Biochemist: A phenylalanine on one of the target's strands lies against several residues of our starting nanobody. The target is a DUF4288 domain-containing protein from Bacillaceae.

Target sequence: MTIYLIQFEAIPHTDNPESEECVGAFVNCWVKSTNTKLALNKAKKYVNNQGWEVISIEDQFIASRDMYLGETEEDEELLESFDKAMREGISAFFYKYEEYEDLDENESDIIH

Starting nanobody: QVQLVESGGGLVQVGGSLRLSCVVSGSFFRLSPMGWYRQAPGKRREMVADIFTDRFTRYAGSVKGRFTISRDNAKKTSYLQMNNVKPEDTGVYYCRLMLKDDYWGQGTQVTVSS

A model of the two together, with the target as the first chain:
């Protein structure tokens, strides 16, 4: 069994409460699997069960624990995500984003 | 701790080009999204561009087709290539790194002169 890191973009389903807060997310997903194709299908099912749809897949590659053994705060968080996937089969981290308006002609309508 | 340092700002003529850089120190950020935001005088800070991987990018409508965001993980650097600049692009440009917490740079001034 191998840990695959799959990087993709997802959007929330219309009935997901997150759809009121964001328009999408970048996702790092660690998946315990025997091959790349099964890993991708498992990742898609996982985020779909949480109310998200994968719309674009950028990369898939084998992750190893050694990649995360640094002493930085980022390395500790990434190691935790890797180790969770080893224990539970899958782990995902969502970087959510909102729509942003361009320069507003009437600034009085903007709440800050 | 994580620090972000922007550089490359300055004065540029309308229609000209400028390249901004953001160097991350402290942490390695290879799997986290980075972004560029800007704030014009008297206005809210607004998103300009986000990058997750070399091919996962988002742009504000006002800059799409003119600006390009990129990253070089070996150098811990994000770039914003600004082409065909307009007076409306004037402002302070901030680099953003999305980890567990958001990290922001101090900003670099871009001034577009006619």

Structural biologist: That is the target's Phe26, numbering each chain sequentially rather than by an antibody scheme. The nanobody's CDR2 covers the strands around it, while CDR1 and CDR3 reach toward an acidic helical stretch. Every structure and outcome here is computed, not measured. Each candidate is compared with the reference, the best design so far.

Biochemist: Does T53I+L99I strengthen the nanobody's predicted binding?

Structural biologist: No, it gets far weaker. In the reference, Thr53 in CDR2 meets the target's Gln7 and Glu58, and Leu99 in CDR3 meets its Glu74. The candidate has no reliable pose, so contacts cannot tell us which mutation is responsible.

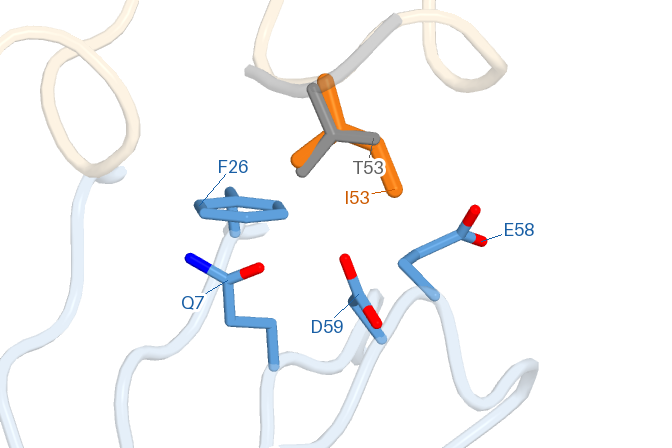
T53I near target Gln7 and Glu58, with the old side chain gray, the new one orange and target residues blue. These views use one predicted model apiece and draw its polar contacts as dashes; the description keeps to bonds found in a majority of the models.

Biochemist: Would you call F29L+R30P a stronger or weaker binder?

Structural biologist: Weaker, as modelled. In CDR1, position 29 only grazes the target either way, and proline loses Arg30's faint contact with target Met67. The pose shifts, and the binder's Phe52 leaves target Val27 and Asn28. Proline may constrain the loop awkwardly.

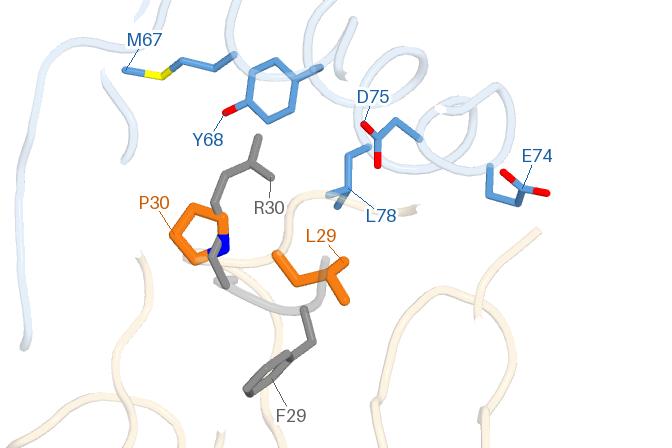
F29L+R30P near target Met67, Glu74 and Leu78.

Biochemist: Should I expect P33I+R55H+F56R to leave binding intact, or change it?

Structural biologist: Expect a change for the worse. In CDR2, His55 loses the salt bridge to target Glu58. Arg56 takes it over, but gives up phenylalanine's broad contact across the strands. In CDR1, Ile33 trades target Tyr95 for Gln7, and the pose shifts.

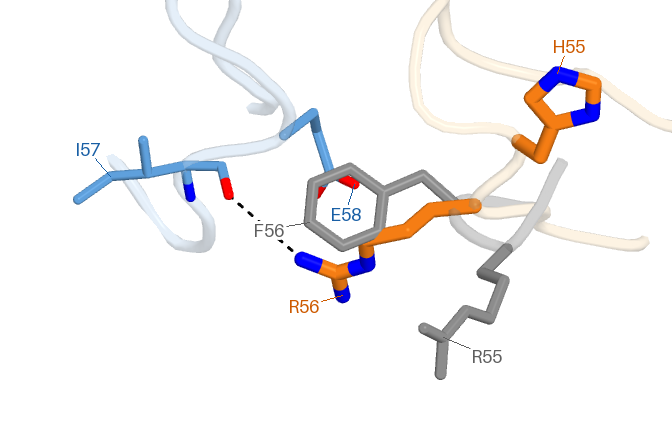
R55H+F56R beside target Ile57 and Glu58, with the old binder laid onto the new pose.

Biochemist: Does L99G improve binding?

Structural biologist: Yes, it is predicted to. Leucine rested against the target's Glu74, whereas glycine only brushes that area. Elsewhere, binder Val2 and Gly26 gain contact with target Thr72, and binder Phe28 with target Met67. Removing a bulky, greasy group beside a carboxylate may let the neighbouring loop settle. This becomes the reference.

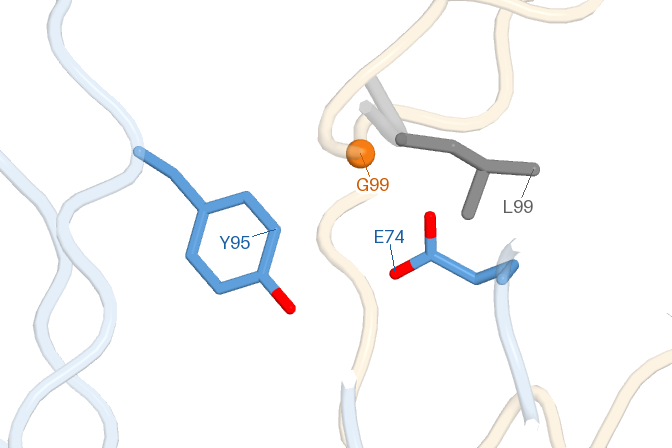
L99G near target Glu74 and Tyr95.

Biochemist: With S27R+F56Y+M98A, is the binder stronger or weaker?

Structural biologist: Weaker, by prediction. Arg27 in CDR1 leans on target Asp75, which serine only skimmed. Tyr56 hydrogen-bonds to target Glu9 but loses Phe8 and Ser56. Ala98 in CDR3 still touches target Tyr95, with less side chain to offer. The blame cannot be divided.

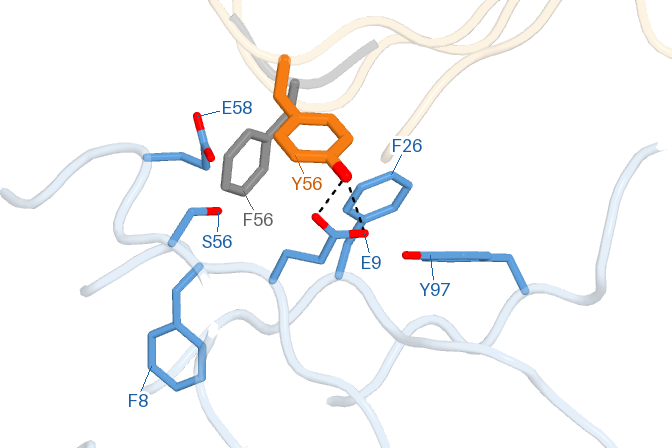
F56Y among target Phe8, Glu9, Phe26 and Glu58.

Biochemist: Would R58Y leave binding as it is?

Structural biologist: No, the prediction worsens. The binder's Arg58, in CDR2, lies against target Phe26 and Tyr97 and hydrogen-bonds to the Glu98 backbone. Tyrosine keeps Phe26 and bonds to Glu9, but loses the rest. Arginine's reach and charge probably suit this acidic edge better.

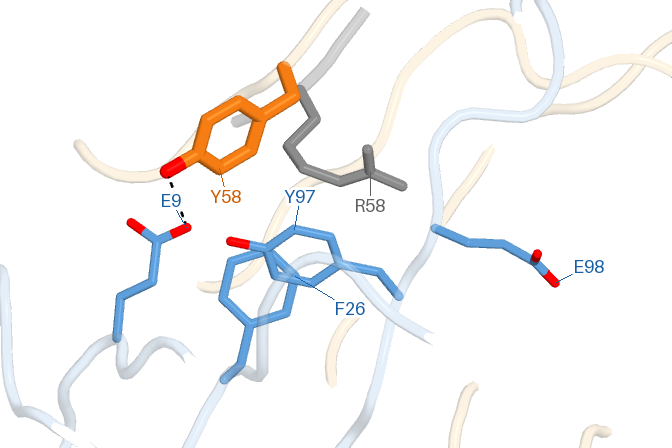
R58Y near target Glu9, Phe26, Tyr97 and Glu98.

Biochemist: Does F52L tighten binding?

Structural biologist: No, predicted binding is much weaker. The Phe52 ring in CDR2 spans the target's Gln7, Phe26, Val27 and Asn28. Leucine retains only Phe26, and the binder's Arg58 loses its own contact there. Hydrophobicity alone seems insufficient where a broad, flat ring can cover neighbouring strands.

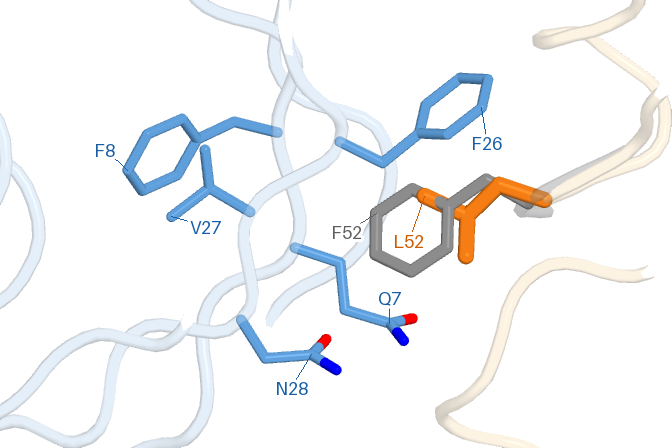
F52L against target Gln7, Phe26, Val27 and Asn28.

Biochemist: How would you call F56L+M98F, stronger or weaker?

Structural biologist: Stronger, as computed. Leu56 keeps target Phe8, Ser56 and Glu58 while releasing Glu9 and Phe26. Phe98 replaces methionine against target Tyr95, and binder Thr53 gains contact with target Gln7. An aromatic pairing with Tyr95 is a plausible benefit, though neither mutation is tested alone. Both enter the reference.

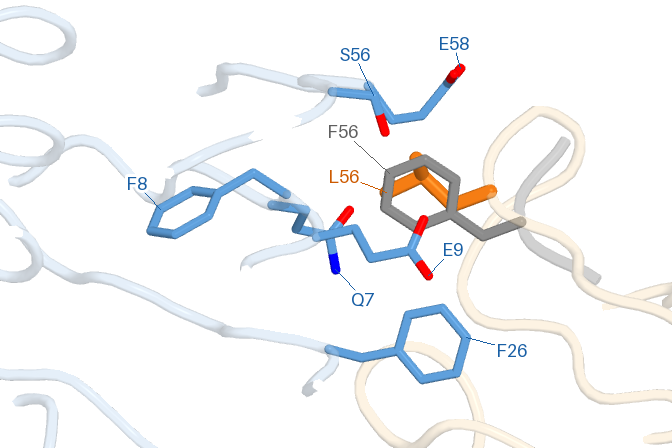
F56L near target Phe8, Ser56 and Glu58.

Biochemist: Should I expect K100S to alter binding?

Structural biologist: Expect it to stay about the same. Lys100 in CDR3 touches target Glu77 and makes a backbone hydrogen bond to Glu74, while serine hydrogen-bonds to Glu77 instead. Gains and losses elsewhere may cancel. The reference keeps lysine.

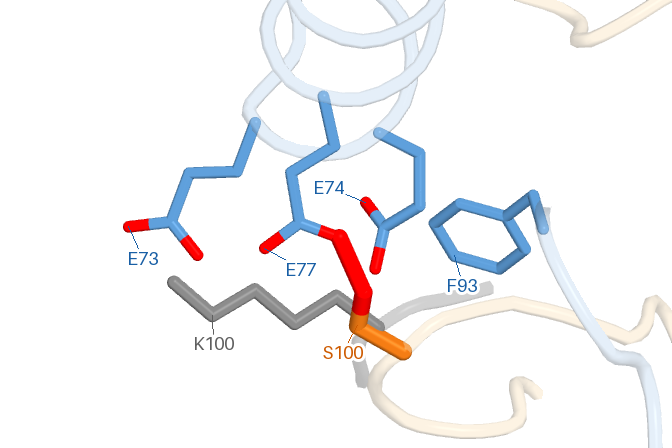
K100S near target Glu74 and Glu77.

Biochemist: Does R30T+F52S strengthen binding?

Structural biologist: No, the prediction is far weaker. Thr30 loses arginine's contact with target Phe61. Ser52 keeps target Phe26 and hydrogen-bonds to Glu58, but abandons Gln7, Val27 and Asn28. The pose shifts and CDR1 loses helical contacts. This fits a need for the ring at 52, though both mutations may contribute.

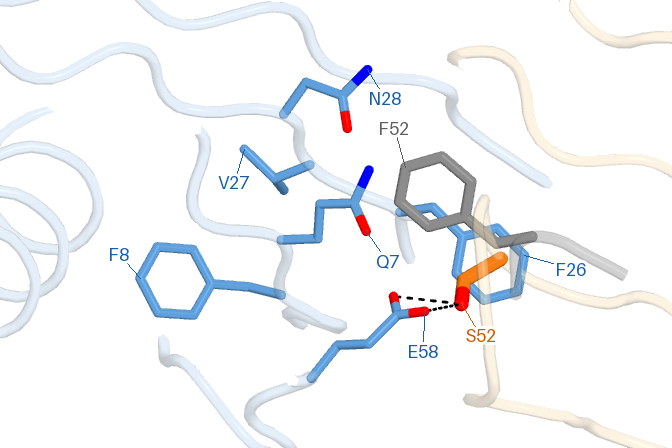
F52S near target Gln7, Phe26, Asn28 and Glu58.

Biochemist: Would P33M+T53N+R58F make a stronger or weaker binder?

Structural biologist: Much weaker, in the prediction. These replace the proline against target Phe26 and Tyr95, the threonine beside Gln7 and Glu58, and the arginine bonded to the Glu98 backbone. No dependable pose emerges, so I cannot trace the loss to particular contacts.

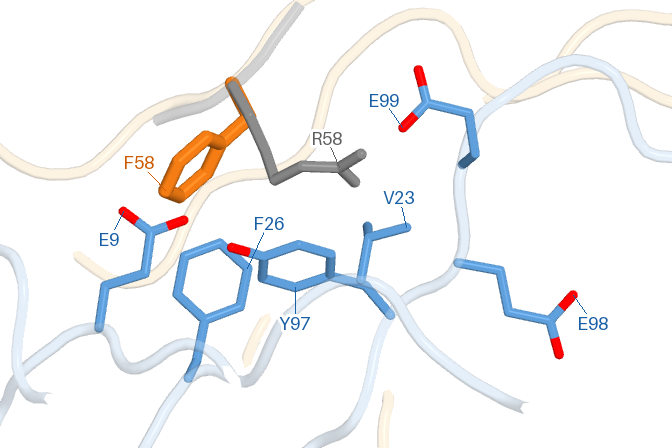
R58F near target Phe26, Tyr97 and Glu98, with the candidate laid onto the earlier pose.

Biochemist: Should binding survive F52R+Y103N intact?

Structural biologist: No, expect it to be far worse. The binder's Tyr103, in CDR3, only grazes target Glu74 in the reference, so I suspect the exchange of the Phe52 ring for a flexible, charged chain. Without a trustworthy pose, that remains an inference.

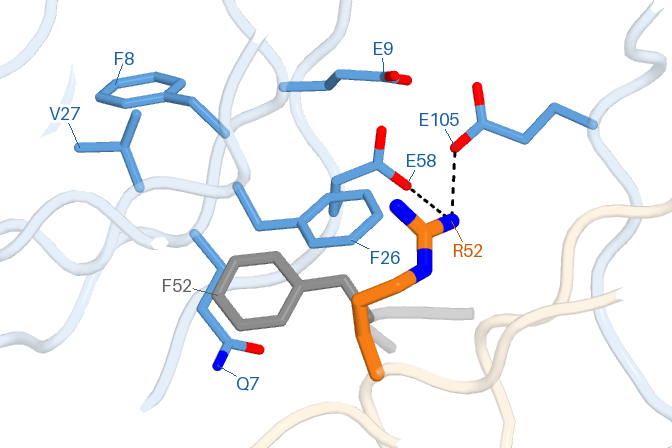
F52R near target Gln7, Phe26 and Val27.

Biochemist: Does F28G make binding stronger?

Structural biologist: No, predicted binding stays about the same. The binder's Phe28, in CDR1, touches target Met67 and bonds through its backbone to Asp75. Glycine loses both and merely skims Thr72 and Glu74. The contacts don't explain why that costs so little. Phenylalanine stays.

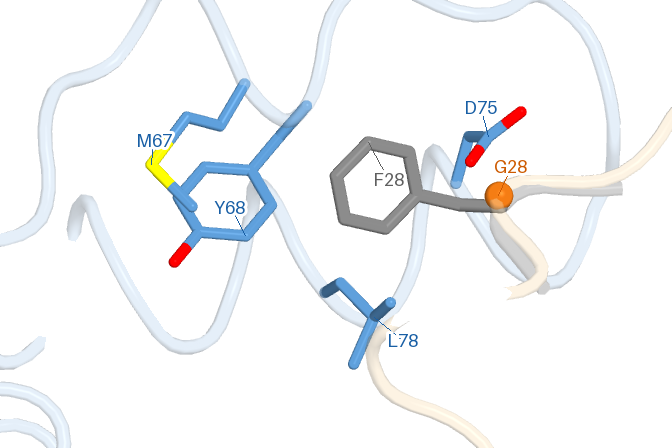
F28G near target Met67 and Asp75.

Biochemist: Is G26L a stronger or weaker binder?

Structural biologist: Stronger, as modelled. This CDR1 glycine hardly reaches target Thr72, whereas leucine lies against Glu74, Asp75 and Leu78. The pose shifts, with binder Ser27 gaining a backbone hydrogen bond to target Asp75, and binder Arg30 a salt bridge to target Asp59. Leucine probably fills unused space along the helix, and it joins the reference.

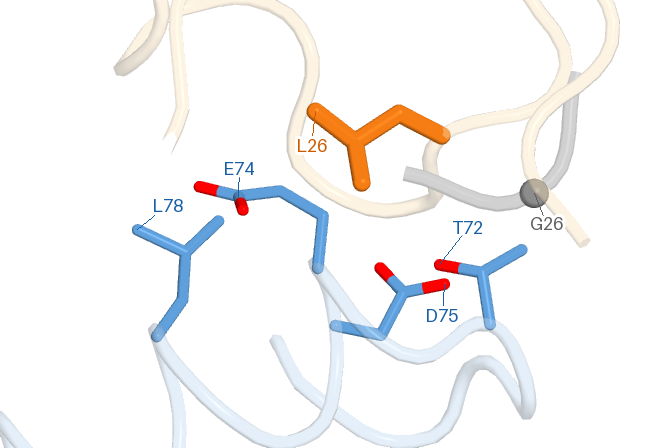
G26L beside target Glu74, Asp75 and Leu78, with the old binder laid onto the new pose.

Biochemist: Should I expect L31Q+R96L+G99S to preserve binding or change it?

Structural biologist: Expect a change for the better. Gln31 in CDR1 keeps leucine's contacts with target Leu5, Asn28, Tyr68 and Leu78. It loses Phe61, but adds a hydrogen bond to Tyr68 and a backbone one to Gln7. Ser99 hydrogen-bonds to target Glu74, although binder Lys100 loses its bonds to that helix. Position 96 has no lasting target contact either way. The new polar pairings may explain the gain, but none is isolated. All three mutations carry forward.

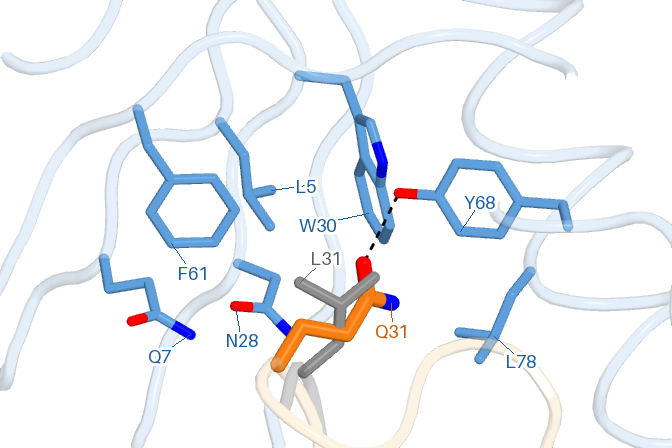
L31Q among target Leu5, Gln7, Asn28, Tyr68 and Leu78.

Biochemist: Does F28P+R30M strengthen binding?

Structural biologist: No, it is predicted to weaken it. Pro28 keeps target Tyr68 and gains Leu78, but loses Phe61 and Met67. Met30 still touches target Phe61, yet cannot form arginine's salt bridge to Asp59. The lost charge pair or a stiffer loop could be responsible.

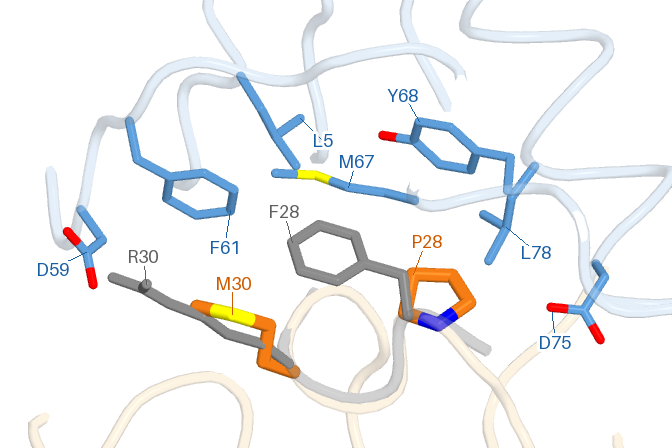
F28P+R30M near target Asp59, Phe61, Met67 and Tyr68.

Biochemist: Would you call P33Q+S99N stronger or weaker?

Structural biologist: Weaker, by prediction. Gln33 touches target Phe26 and Tyr95 as proline does, while Asn99 bonds to target Glu77 rather than Glu74. Binder Asp50 also leaves target Phe26. Proline's rigidity or serine's compactness may matter, but the contacts give no clear answer.

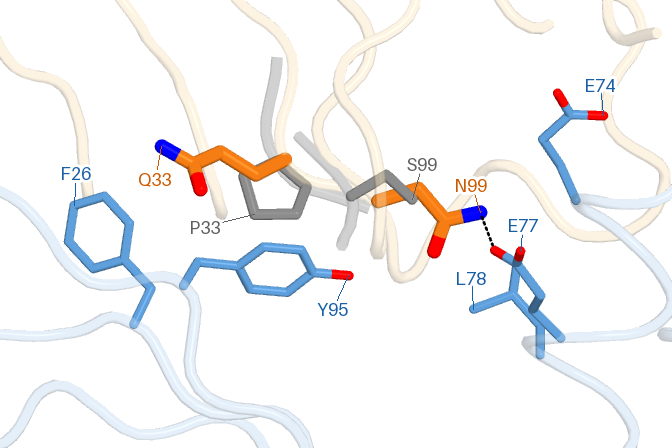
P33Q+S99N near target Phe26, Glu74, Glu77 and Tyr95.

Biochemist: Should L26D+Y103R leave binding intact?

Structural biologist: No, the prediction is far worse. Asp26 gives up leucine's contacts with target Glu74, Asp75 and Leu78, making only a backbone hydrogen bond to Thr72, and neighbouring CDR1 contacts go too. Arg103 forms salt bridges to target Glu73 and Glu74 without rescuing the candidate. A carboxylate is probably unwelcome beside this acidic helix.

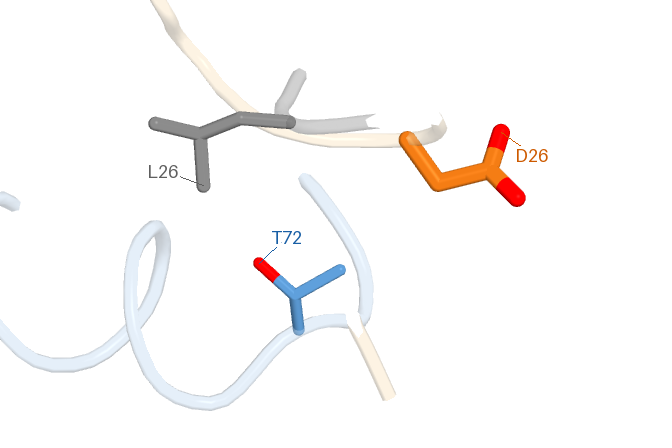
L26D near target Thr72, with the old binder laid onto the new pose.

Biochemist: Which design is best overall?

Structural biologist: The one carrying G26L+L31Q+F56L+R96L+M98F+L99S. It is predicted to bind far better than the start, with a confidently modelled interface.

Final nanobody: QVQLVESGGGLVQVGGSLRLSCVVSLSFFRQSPMGWYRQAPGKRREMVADIFTDRLTRYAGSVKGRFTISRDNAKKTSYLQMNNVKPEDTGVYYCLLFSKDDYWGQGTQVTVSS

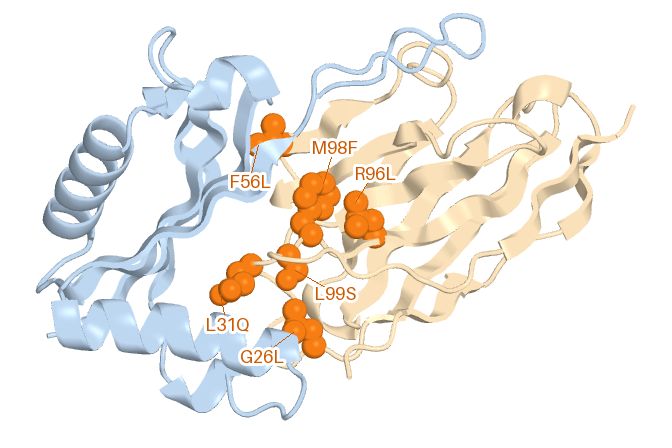
The whole final complex, with the target pale blue, the binder pale orange and side chains that differ from the start as orange spheres.

Biochemist: What does this target want from a binder?

Structural biologist: On the strands, the predictions favor the binder's Phe52 across target Gln7, Phe26, Val27 and Asn28, and Arg58 reaching target Tyr97 and Glu98. Along the acidic helix, they favor a hydrophobic leucine at binder position 26 and a small residue, glycine or serine, at 99.

With less certainty, because the mutations come in groups, they favor the binder's Pro33 and Phe98 against the target's aromatics, Leu56 beside target Glu58, Gln31 bonding to target Tyr68, and Arg30 paired with target Asp59. Binder positions 28 and 100 look more tolerant.

Avoid losing the ring at 52 or swapping Arg58 for an aromatic, and be wary of an acid at 26 or new prolines in CDR1. Although the target is acidic, a new salt bridge does not guarantee better predicted binding when close packing is lost along with it.